# Mutating a minibinder against a Fusobacterium CRISPR-associated protein

Target, a CRISPR-associated protein from Fusobacterium (possibly one domain of it): MKKIILLFSHTLTEPQIKELKEEWNCNEIIYMPDELKSKWMGVTDDIDINQFKKFLLDNLQKGDYVLIQGEWGLTYNMINFAKKNNFIPLYAGTIRKVTEYKEGDKVIKNSVFSHTKFKKY

Starting binder: DELERMLRMFKRDWRDAGRDVRLVPRGDTVTVTVTAPDGRTFTETFRRGDDQDDAIRRLMELQDQAQ

Backbone model:
């Protein structure tokens, strides 16, 4: 069974956890410690990305997963780091659902983004 | 913004590795051209407002093509 680190701002839903187990052979989910998560979410130009790299190296083996979704530059950098170390970087694929309803003579459209499946970078 | 920051990091990484890379901004877009070791060039255009997952995937594909 494989592990996954979440470089990700949200807690996984039950369907996402089920997908990891059934489709990705993955049953161990590793969340960032609160201090590290705060840095991931509050990215500055001064960020020391080596903290995230060490977190992956300390917890993952070759072929394990990392879900990466955050600030664009940080995400890009961590994808390359993951690939270099034979970790498998993933993202959460979504689909846009549009609902329409009428309010008087107007048509109102809402967009909701729903998880479809995890995808490899 | 985040797109520009990502592309600056990409440019830095490629130049640090001794590889040719050009970024040409024009209005809402940045066109990125990389050169493979065999001399072939690969080009991708990024637009402010692009979906993040798609933009990063396209950047990774550009990087892979130029290996």
């Amino acid at each position: 069974m494989k592990k996954i680190i979440l470089l990700f701002s949200h807690t996984l839903t039950e369907p996402q956890i089920k997908e990891l187990k059934e489709e990705w052979n993955c049953n161990e989910i590793i969340y960032m410690p609160d201090e590290l998560k705060s840095k991931w979410m509050g990215v500055t130009d001064d960020i020391d990305i080596n903290q995230f790299k060490k977190f992956l190296l300390d917890n993952l083996q070759k072929g394990d997963y990392v879900l990466i979704q955050g600030e664009w530059g940080l995400t890009y950098n961590m994808i390359n780091f993951a690939k270099k170390n034979n970790f498998i970087p993933l993202y959460a694929g979504t689909i846009r659902k549009v609902t329409e309803y009428k309010e008087g003579d107007k048509v109102i459209k809402n967009s909701v983004f729903s998880h479809t499946k995890f995808k490899k970078y | 913004d985040e797109l520009e920051r990502m592309l600056r990091m990409f440019k830095r990484d490629w130049r640090d590795a001794g590889r040719d890379v050009r970024l040409v901004p024009r209005g809402d877009t940045v066109t990125v051209t990389v050169t493979a070791p065999d001399g072939r060039t690969f080009t991708e255009t990024f637009r402010r407002g692009d979906d993040q997952d798609d933009a990063i995937r396209r950047l990774m594909e550009l990087q892979d093509q130029a290996q």

All structures and binding outcomes here are computed predictions, and none comes from an experiment.

1. What does D13->F + D50->F do, given that the binder's D13 hydrogen-bonds to target Y76 and its loop residue D50 grazes target W72? The pair is predicted to bind far worse than the starting design, which remains the reference. The variant cannot be placed reliably on the target, so its contacts are unknown, and neither mutation can be singled out.

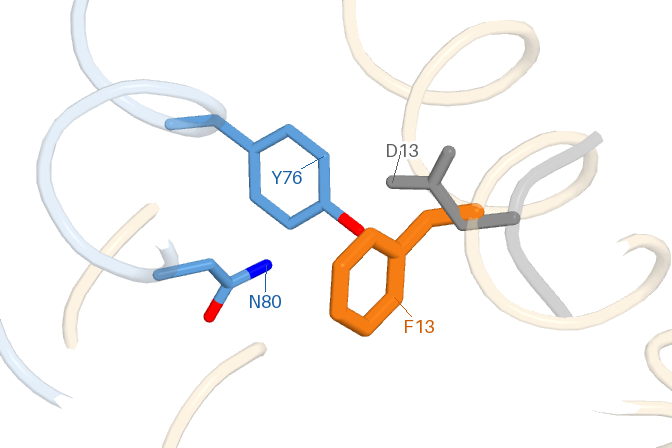
D13->F is overlaid on the earlier pose, with the old side chain gray, the new one orange, and target Y76 and N80 blue. These views use one predicted model apiece and draw its polar contacts as dashes; the text goes by what most predictions agree on, which may be fewer bonds.

2. What if D13->V alone replaces that first-helix partner of target Y76? It underperforms badly in silico, again with no dependable pose. Neither valine nor phenylalanine can hydrogen-bond through its side chain, which suggests that the polar link to the tyrosine matters.

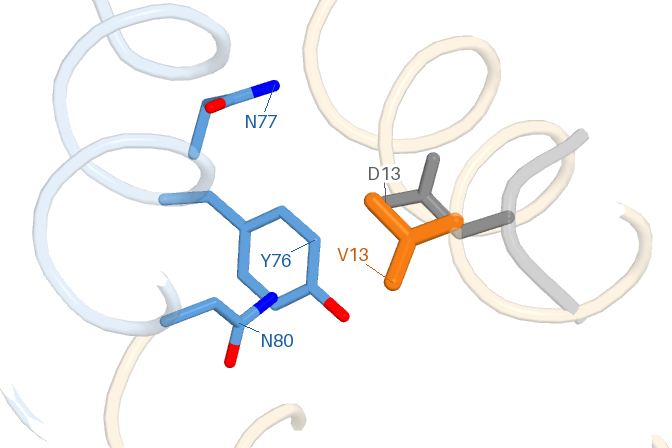
D13->V is shown with target Y76, N77 and N80.

3. How does E2->Q fare, when the binder's E2, in the first helix, rests on target E71 and W72 and hydrogen-bonds to the W72 backbone? It scores about level with the reference and is not kept. Q2 retains those contacts, and binder D53 gains a hydrogen bond to target Q69. Removing the negative charge beside E71 apparently brings little benefit.

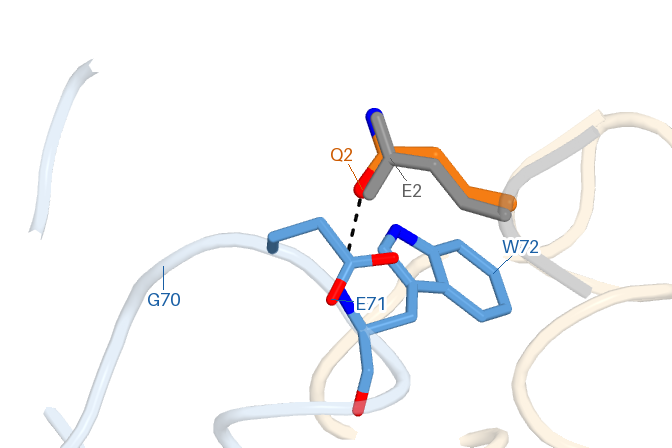
E2->Q is shown with target G70, E71 and W72.

4. What happens when E2->D shortens the side chain lying against target E71 and W72? This is expected to hurt. D2 still touches W72 and sits near the like charge of E71, but loses the E71 packing and the backbone hydrogen bond, probably for lack of reach. Binder M60 picks up a contact with target N80.

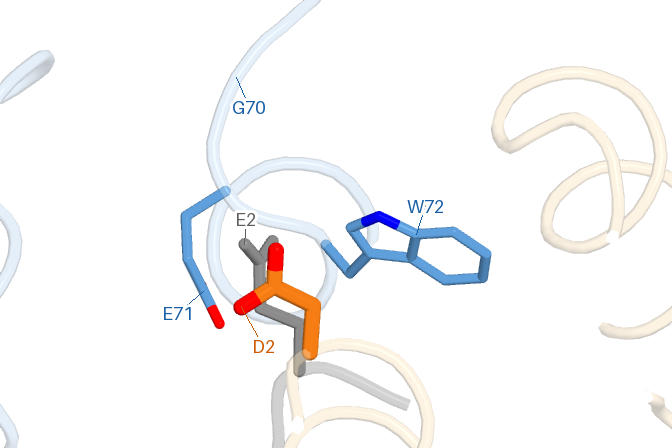
E2->D appears beside target G70, E71 and W72.

5. And if E2->R reverses the charge next to target E71? The mutation is predicted to diminish binding. R2 touches only target W72 and forms no salt bridge, while binder Q52 gains a hydrogen bond to W72. Fit seems to count for more than charge here.

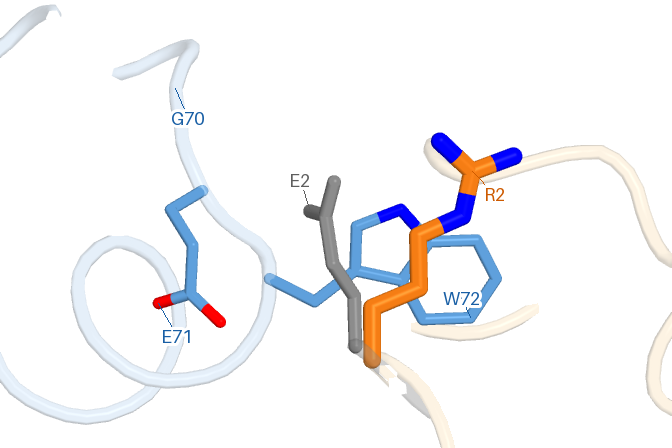
E2->R is drawn with target G70, E71 and W72.

6. What comes of R48->K + I56->L, where binder R48 lies in a loop without lasting target contact and I56, in the second helix, meets target T75 and Y121? Predicted binding is essentially unchanged, and the reference stays. K48 remains uninvolved, while L56 adds target Y76 and I79 to its neighbours. Touching more residues evidently need not mean a better fit.

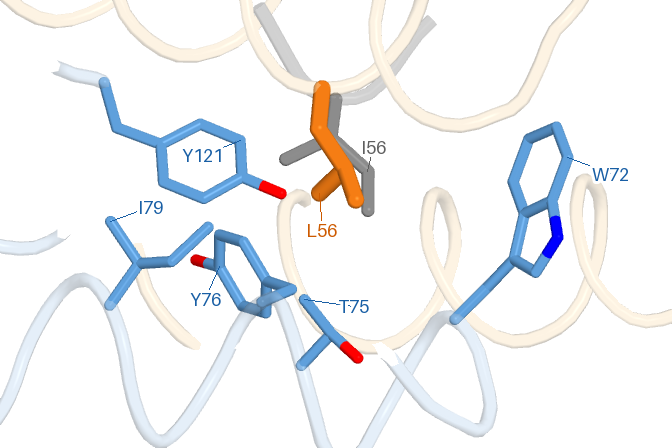
I56->L is shown among target W72, T75, Y76, I79 and Y121.

7. What is the effect of M9->L, at a first-helix position lying against target G73, Y76 and N77? It outperforms the starting design in silico and becomes the reference. L9 keeps G73 and Y76 but lets go of N77. Leucine is less flexible than methionine, so it may settle on this stretch of target helix at a lower cost.

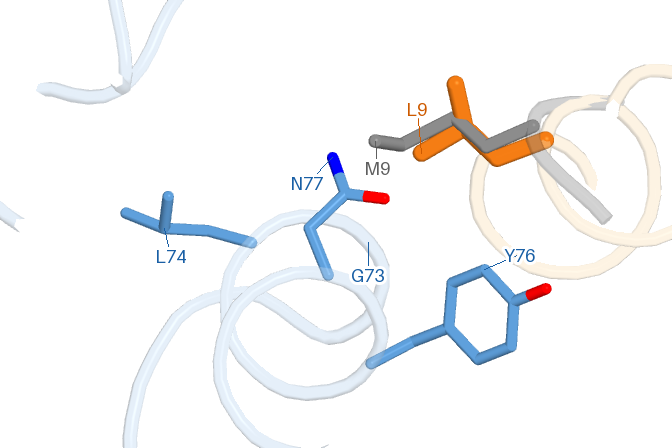
M9->L appears with target G73, L74, Y76 and N77.

8. With L9 in place, how does E2->D do at the contact with target E71 and W72? It scores below the reference. D2 again loses the backbone hydrogen bond and E71 packing while staying near the like charge, and binder M6 leaves target G73. Short reach remains the likely cause.

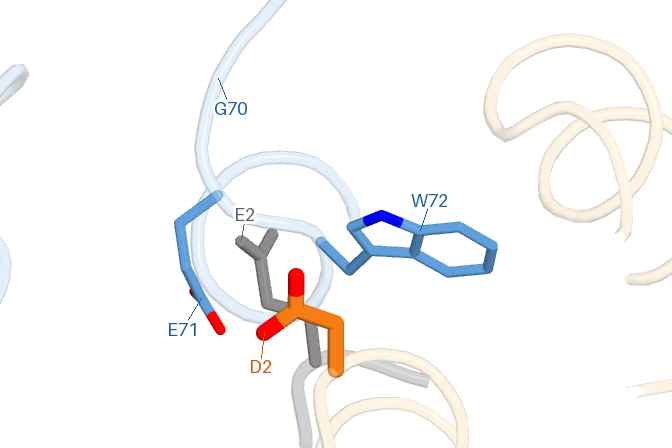
E2->D is drawn beside target G70, E71 and W72.

9. What about R5->L + Q52->R, when binder R5 forms salt bridges with target D45 and E71, and the loop residue Q52 touches target W72 and hydrogen-bonds to the G70 backbone? The pair is predicted to diminish binding sharply. L5 only brushes E71, whereas R52 keeps the glutamine's contacts and adds target Q69. The lost salt bridges are a plausible cause, though this step does not separate the mutations.

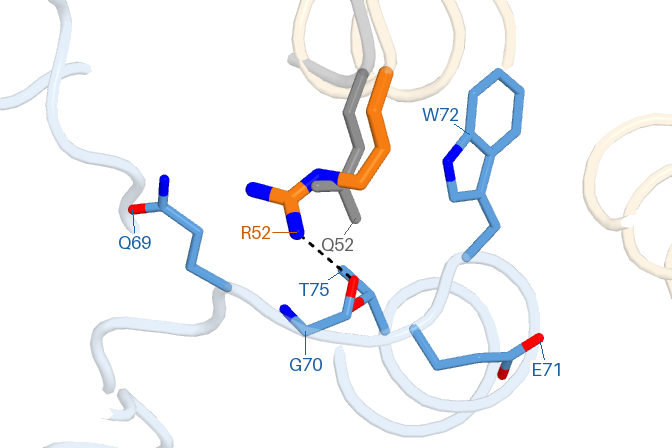
Q52->R is shown with target Q69, G70, E71 and W72.

10. How does A55->R + I56->M play out in the second helix, where A55 sits against target W72 and I56 against target T75 and Y121? It scores far below the reference. R55 finds no stable partner, although M56 spreads onto target W72, Y76 and I79. Binder R5 and L9 gain W72 and R57 gains target Y91, but E2 loses its E71 packing and backbone hydrogen bond. The longer side chains may disturb the fit around W72.

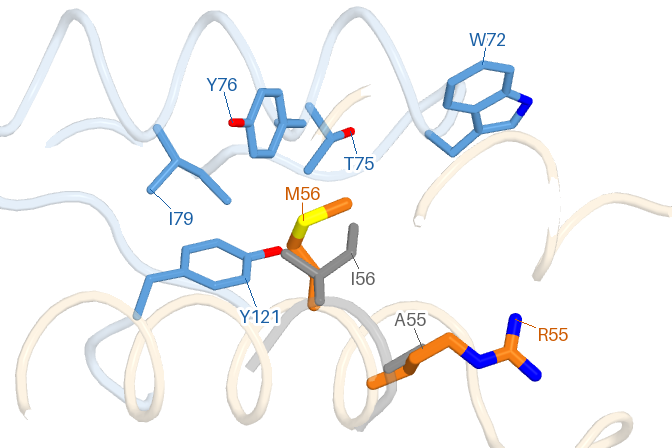
A55->R + I56->M is drawn with target W72, T75, Y76, I79 and Y121.

11. What follows from D53->P, at the start of the second helix, where D53 leans on target Y91? It is predicted to boost binding and joins L9 in the reference. P53 keeps the contact, and binder R57 now meets Y91 too. Proline often suits a helix's first turn, and it may steady this one while offering the tyrosine a nonpolar ring.

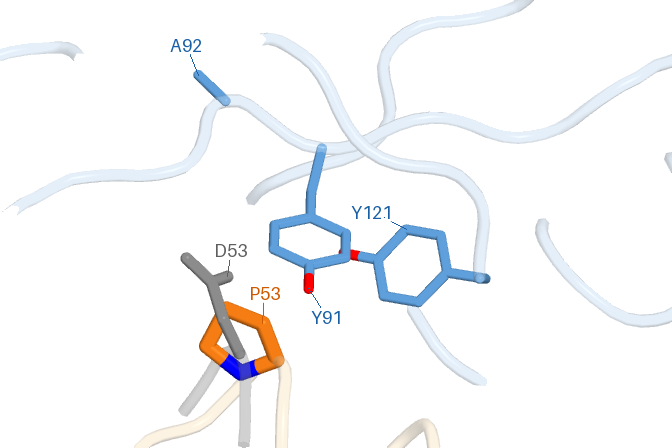
D53->P appears with target Y91, A92 and Y121.

12. What does E2->Q do now that E2, still against target E71, has an additional hydrogen bond to target W72? It is expected to make no real difference, so E2 stays. Q2 keeps the packing and the backbone bond, shedding both the additional bond and the charge repulsion. Matching glutamate's length and polarity appears sufficient.

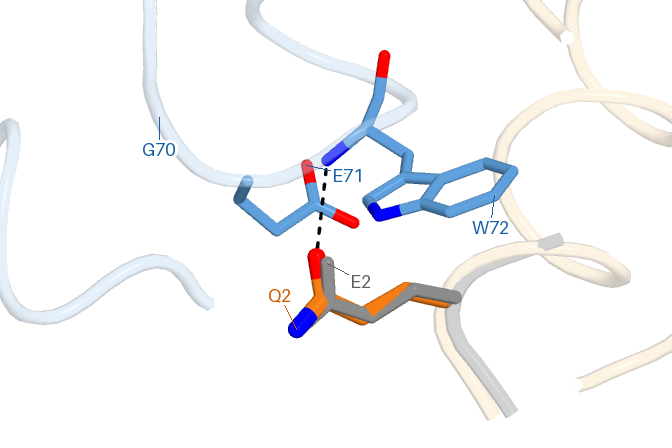
E2->Q is drawn beside target G70, E71 and W72.

13. How about E2->N, a shorter amide for the position touching target E71 and W72? It underperforms in silico. N2 retains only the W72 packing, and binder R5 stops packing against E71. As with aspartate, the side chain is probably too short to reach the backbone.

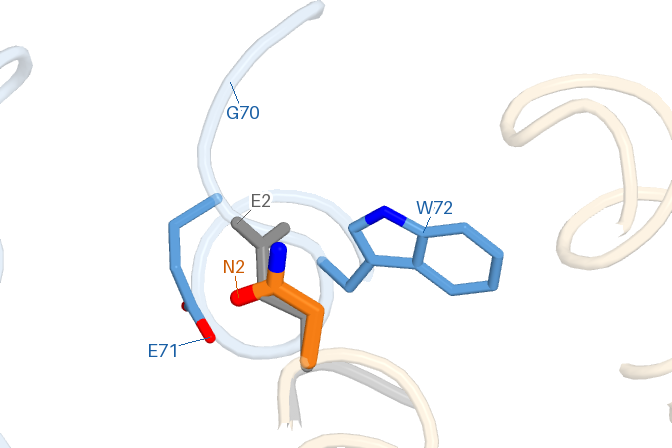
E2->N is shown with target G70, E71 and W72.

14. What if M60->D puts an acid where the second helix covers target Y76 and I79? The variant is predicted to bind much worse. D60 trades that packing for a salt bridge with target K83. Binder I56 now touches I79, and Q63 loses its hydrogen bond to target N80. A charge pair seems a poor substitute for covering this hydrophobic patch.

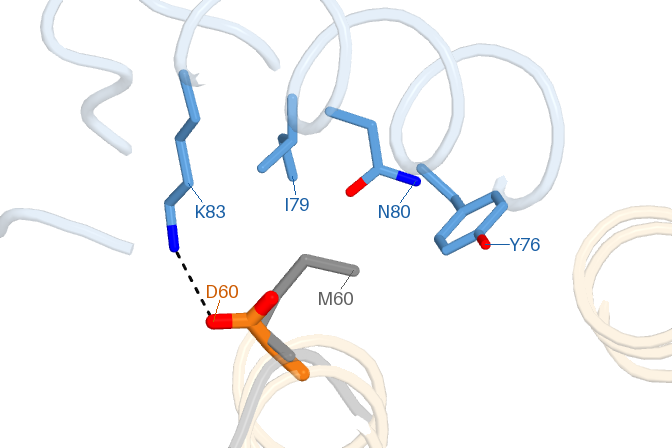
M60->D appears among target Y76, I79, N80 and K83.

15. What does Q52->L + P53->M bring, given that Q52 touches target W72 and bonds to the G70 backbone, while P53 rests on target Y91? It is expected to hurt greatly. The binder shifts: L52 keeps only W72, and M53 meets target T75 instead of Y91. Binder R5 and I56 gain W72 and D64 pairs with target K83, but E2 loses its E71 packing and backbone bond. Removing the proline may contribute, but its share is not isolated.

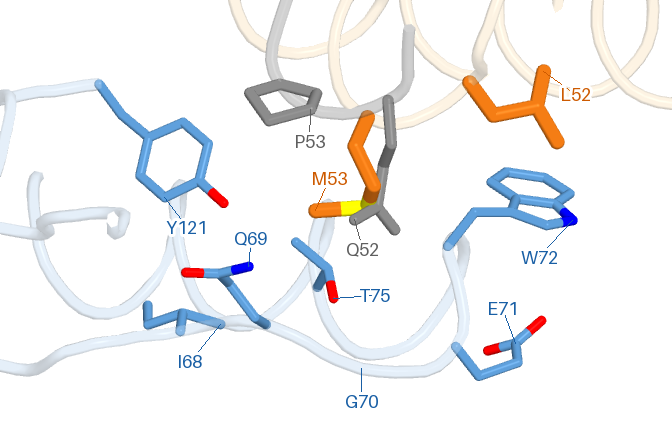
Q52->L + P53->M is shown with target G70, W72, T75 and Y121.

16. How does M60->A + Q63->F compare, when M60 covers target Y76 and I79 and Q63 hydrogen-bonds to target N80? It underperforms by a wide margin in silico. A60 merely skims Y76 and N80, and F63 hardly reaches Y76. Binder I56 gains I79, but L9 loses its Y76 packing, and D13 and E2 lose their bonds to Y76 and the target W72 backbone, respectively. Changes on one helix seem to loosen the other.

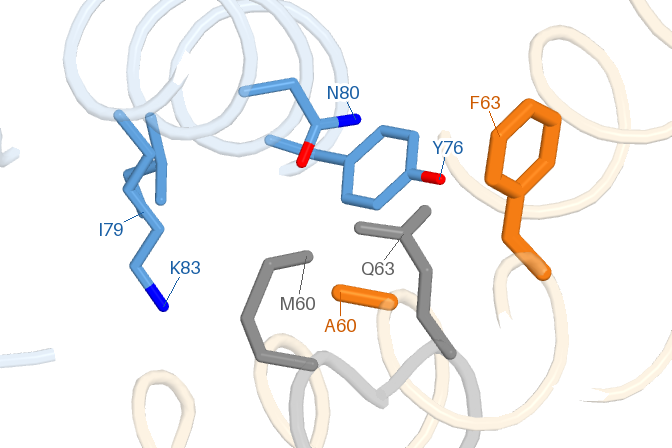
M60->A + Q63->F is drawn with target Y76, I79, N80 and K83.

17. What results from E4->M + Q52->S, where first-helix E4 has no lasting target contact and Q52 engages target G70 and W72? The pair scores above the reference, and both mutations are carried forward. M4 stays out of the interface, while S52 gives up the G70 bond and only grazes W72. Binder D54 now packs against and hydrogen-bonds to target Y91, and forms a salt bridge with target K119, while M6 leaves target G73. A smaller loop residue may let D54 approach, though neither mutation is tested alone.

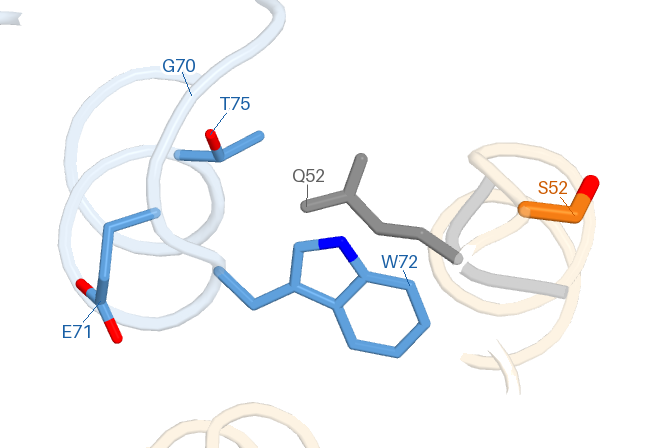
Q52->S appears with target G70, E71, W72 and T75.

18. What happens with E2->V + A55->T, when both old residues touch target W72, and E2 also bonds to its backbone and meets target E71? The pair is predicted to bind far worse and is dropped. V2 keeps only the W72 packing, and T55 has no persistent contact. Binder L3 loses W72 and R5 loses E71, though P53 gains target Y121. Side chains that branch near the backbone may fit poorly around the tryptophan, and either mutation could be responsible.

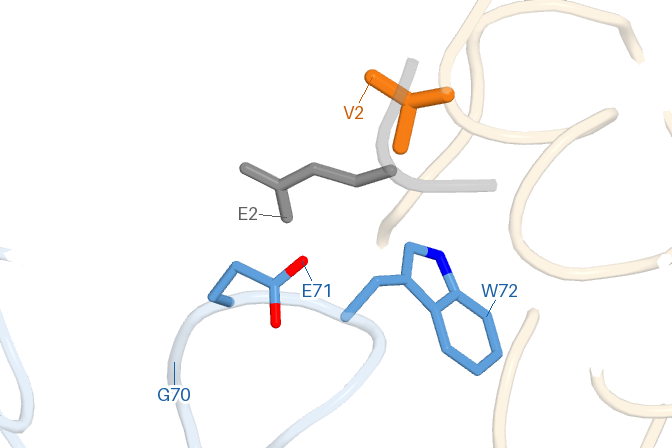
E2->V is shown beside target G70, E71 and W72.

The best design comes from step 17. It carries E4->M + M9->L + Q52->S + D53->P, has a confidently modelled interface, and is predicted to bind far better than the start.

Final binder: DELMRMLRLFKRDWRDAGRDVRLVPRGDTVTVTVTAPDGRTFTETFRRGDDSPDAIRRLMELQDQAQ

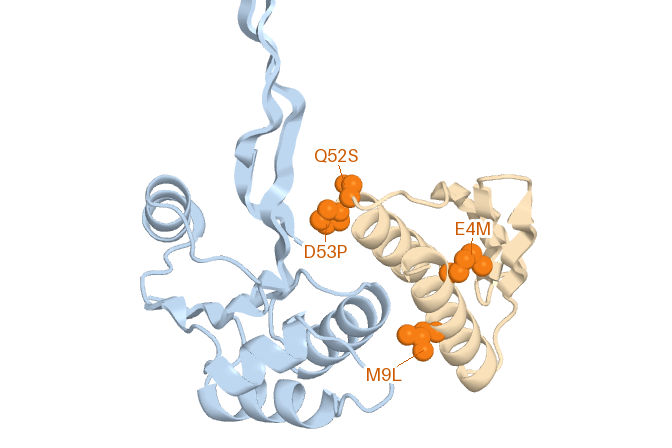
The final complex shows the target in pale blue and the binder in pale orange, with side chains that differ from the start as orange spheres.

What does this target want from a binder? The predictions favor nonpolar cover for target W72, Y76 and I79, supplied by binder L3, M6, L9 and F10 on one helix and A55, I56, L59 and M60 on the other. Leucine is preferred to methionine at position 9, and proline to aspartate at 53, where P53, D54 and R57 gather on target Y91.

Around that core, the favored design has polar links from binder R5 to target E71, D13 to Y76, D54 to K119, Q63 to N80 and D64 to K83. Binder position 2 does best with glutamate or glutamine, which reach the target W72 backbone. Serine at 52 is favored in combination with M4.

The predictions argue against shorter side chains or arginine at binder position 2, valine at 13 and aspartate at 60. Less certainly, because the evidence comes from paired mutations, they also discourage enlarging A55 or replacing R5 or Q63 with nonpolar residues.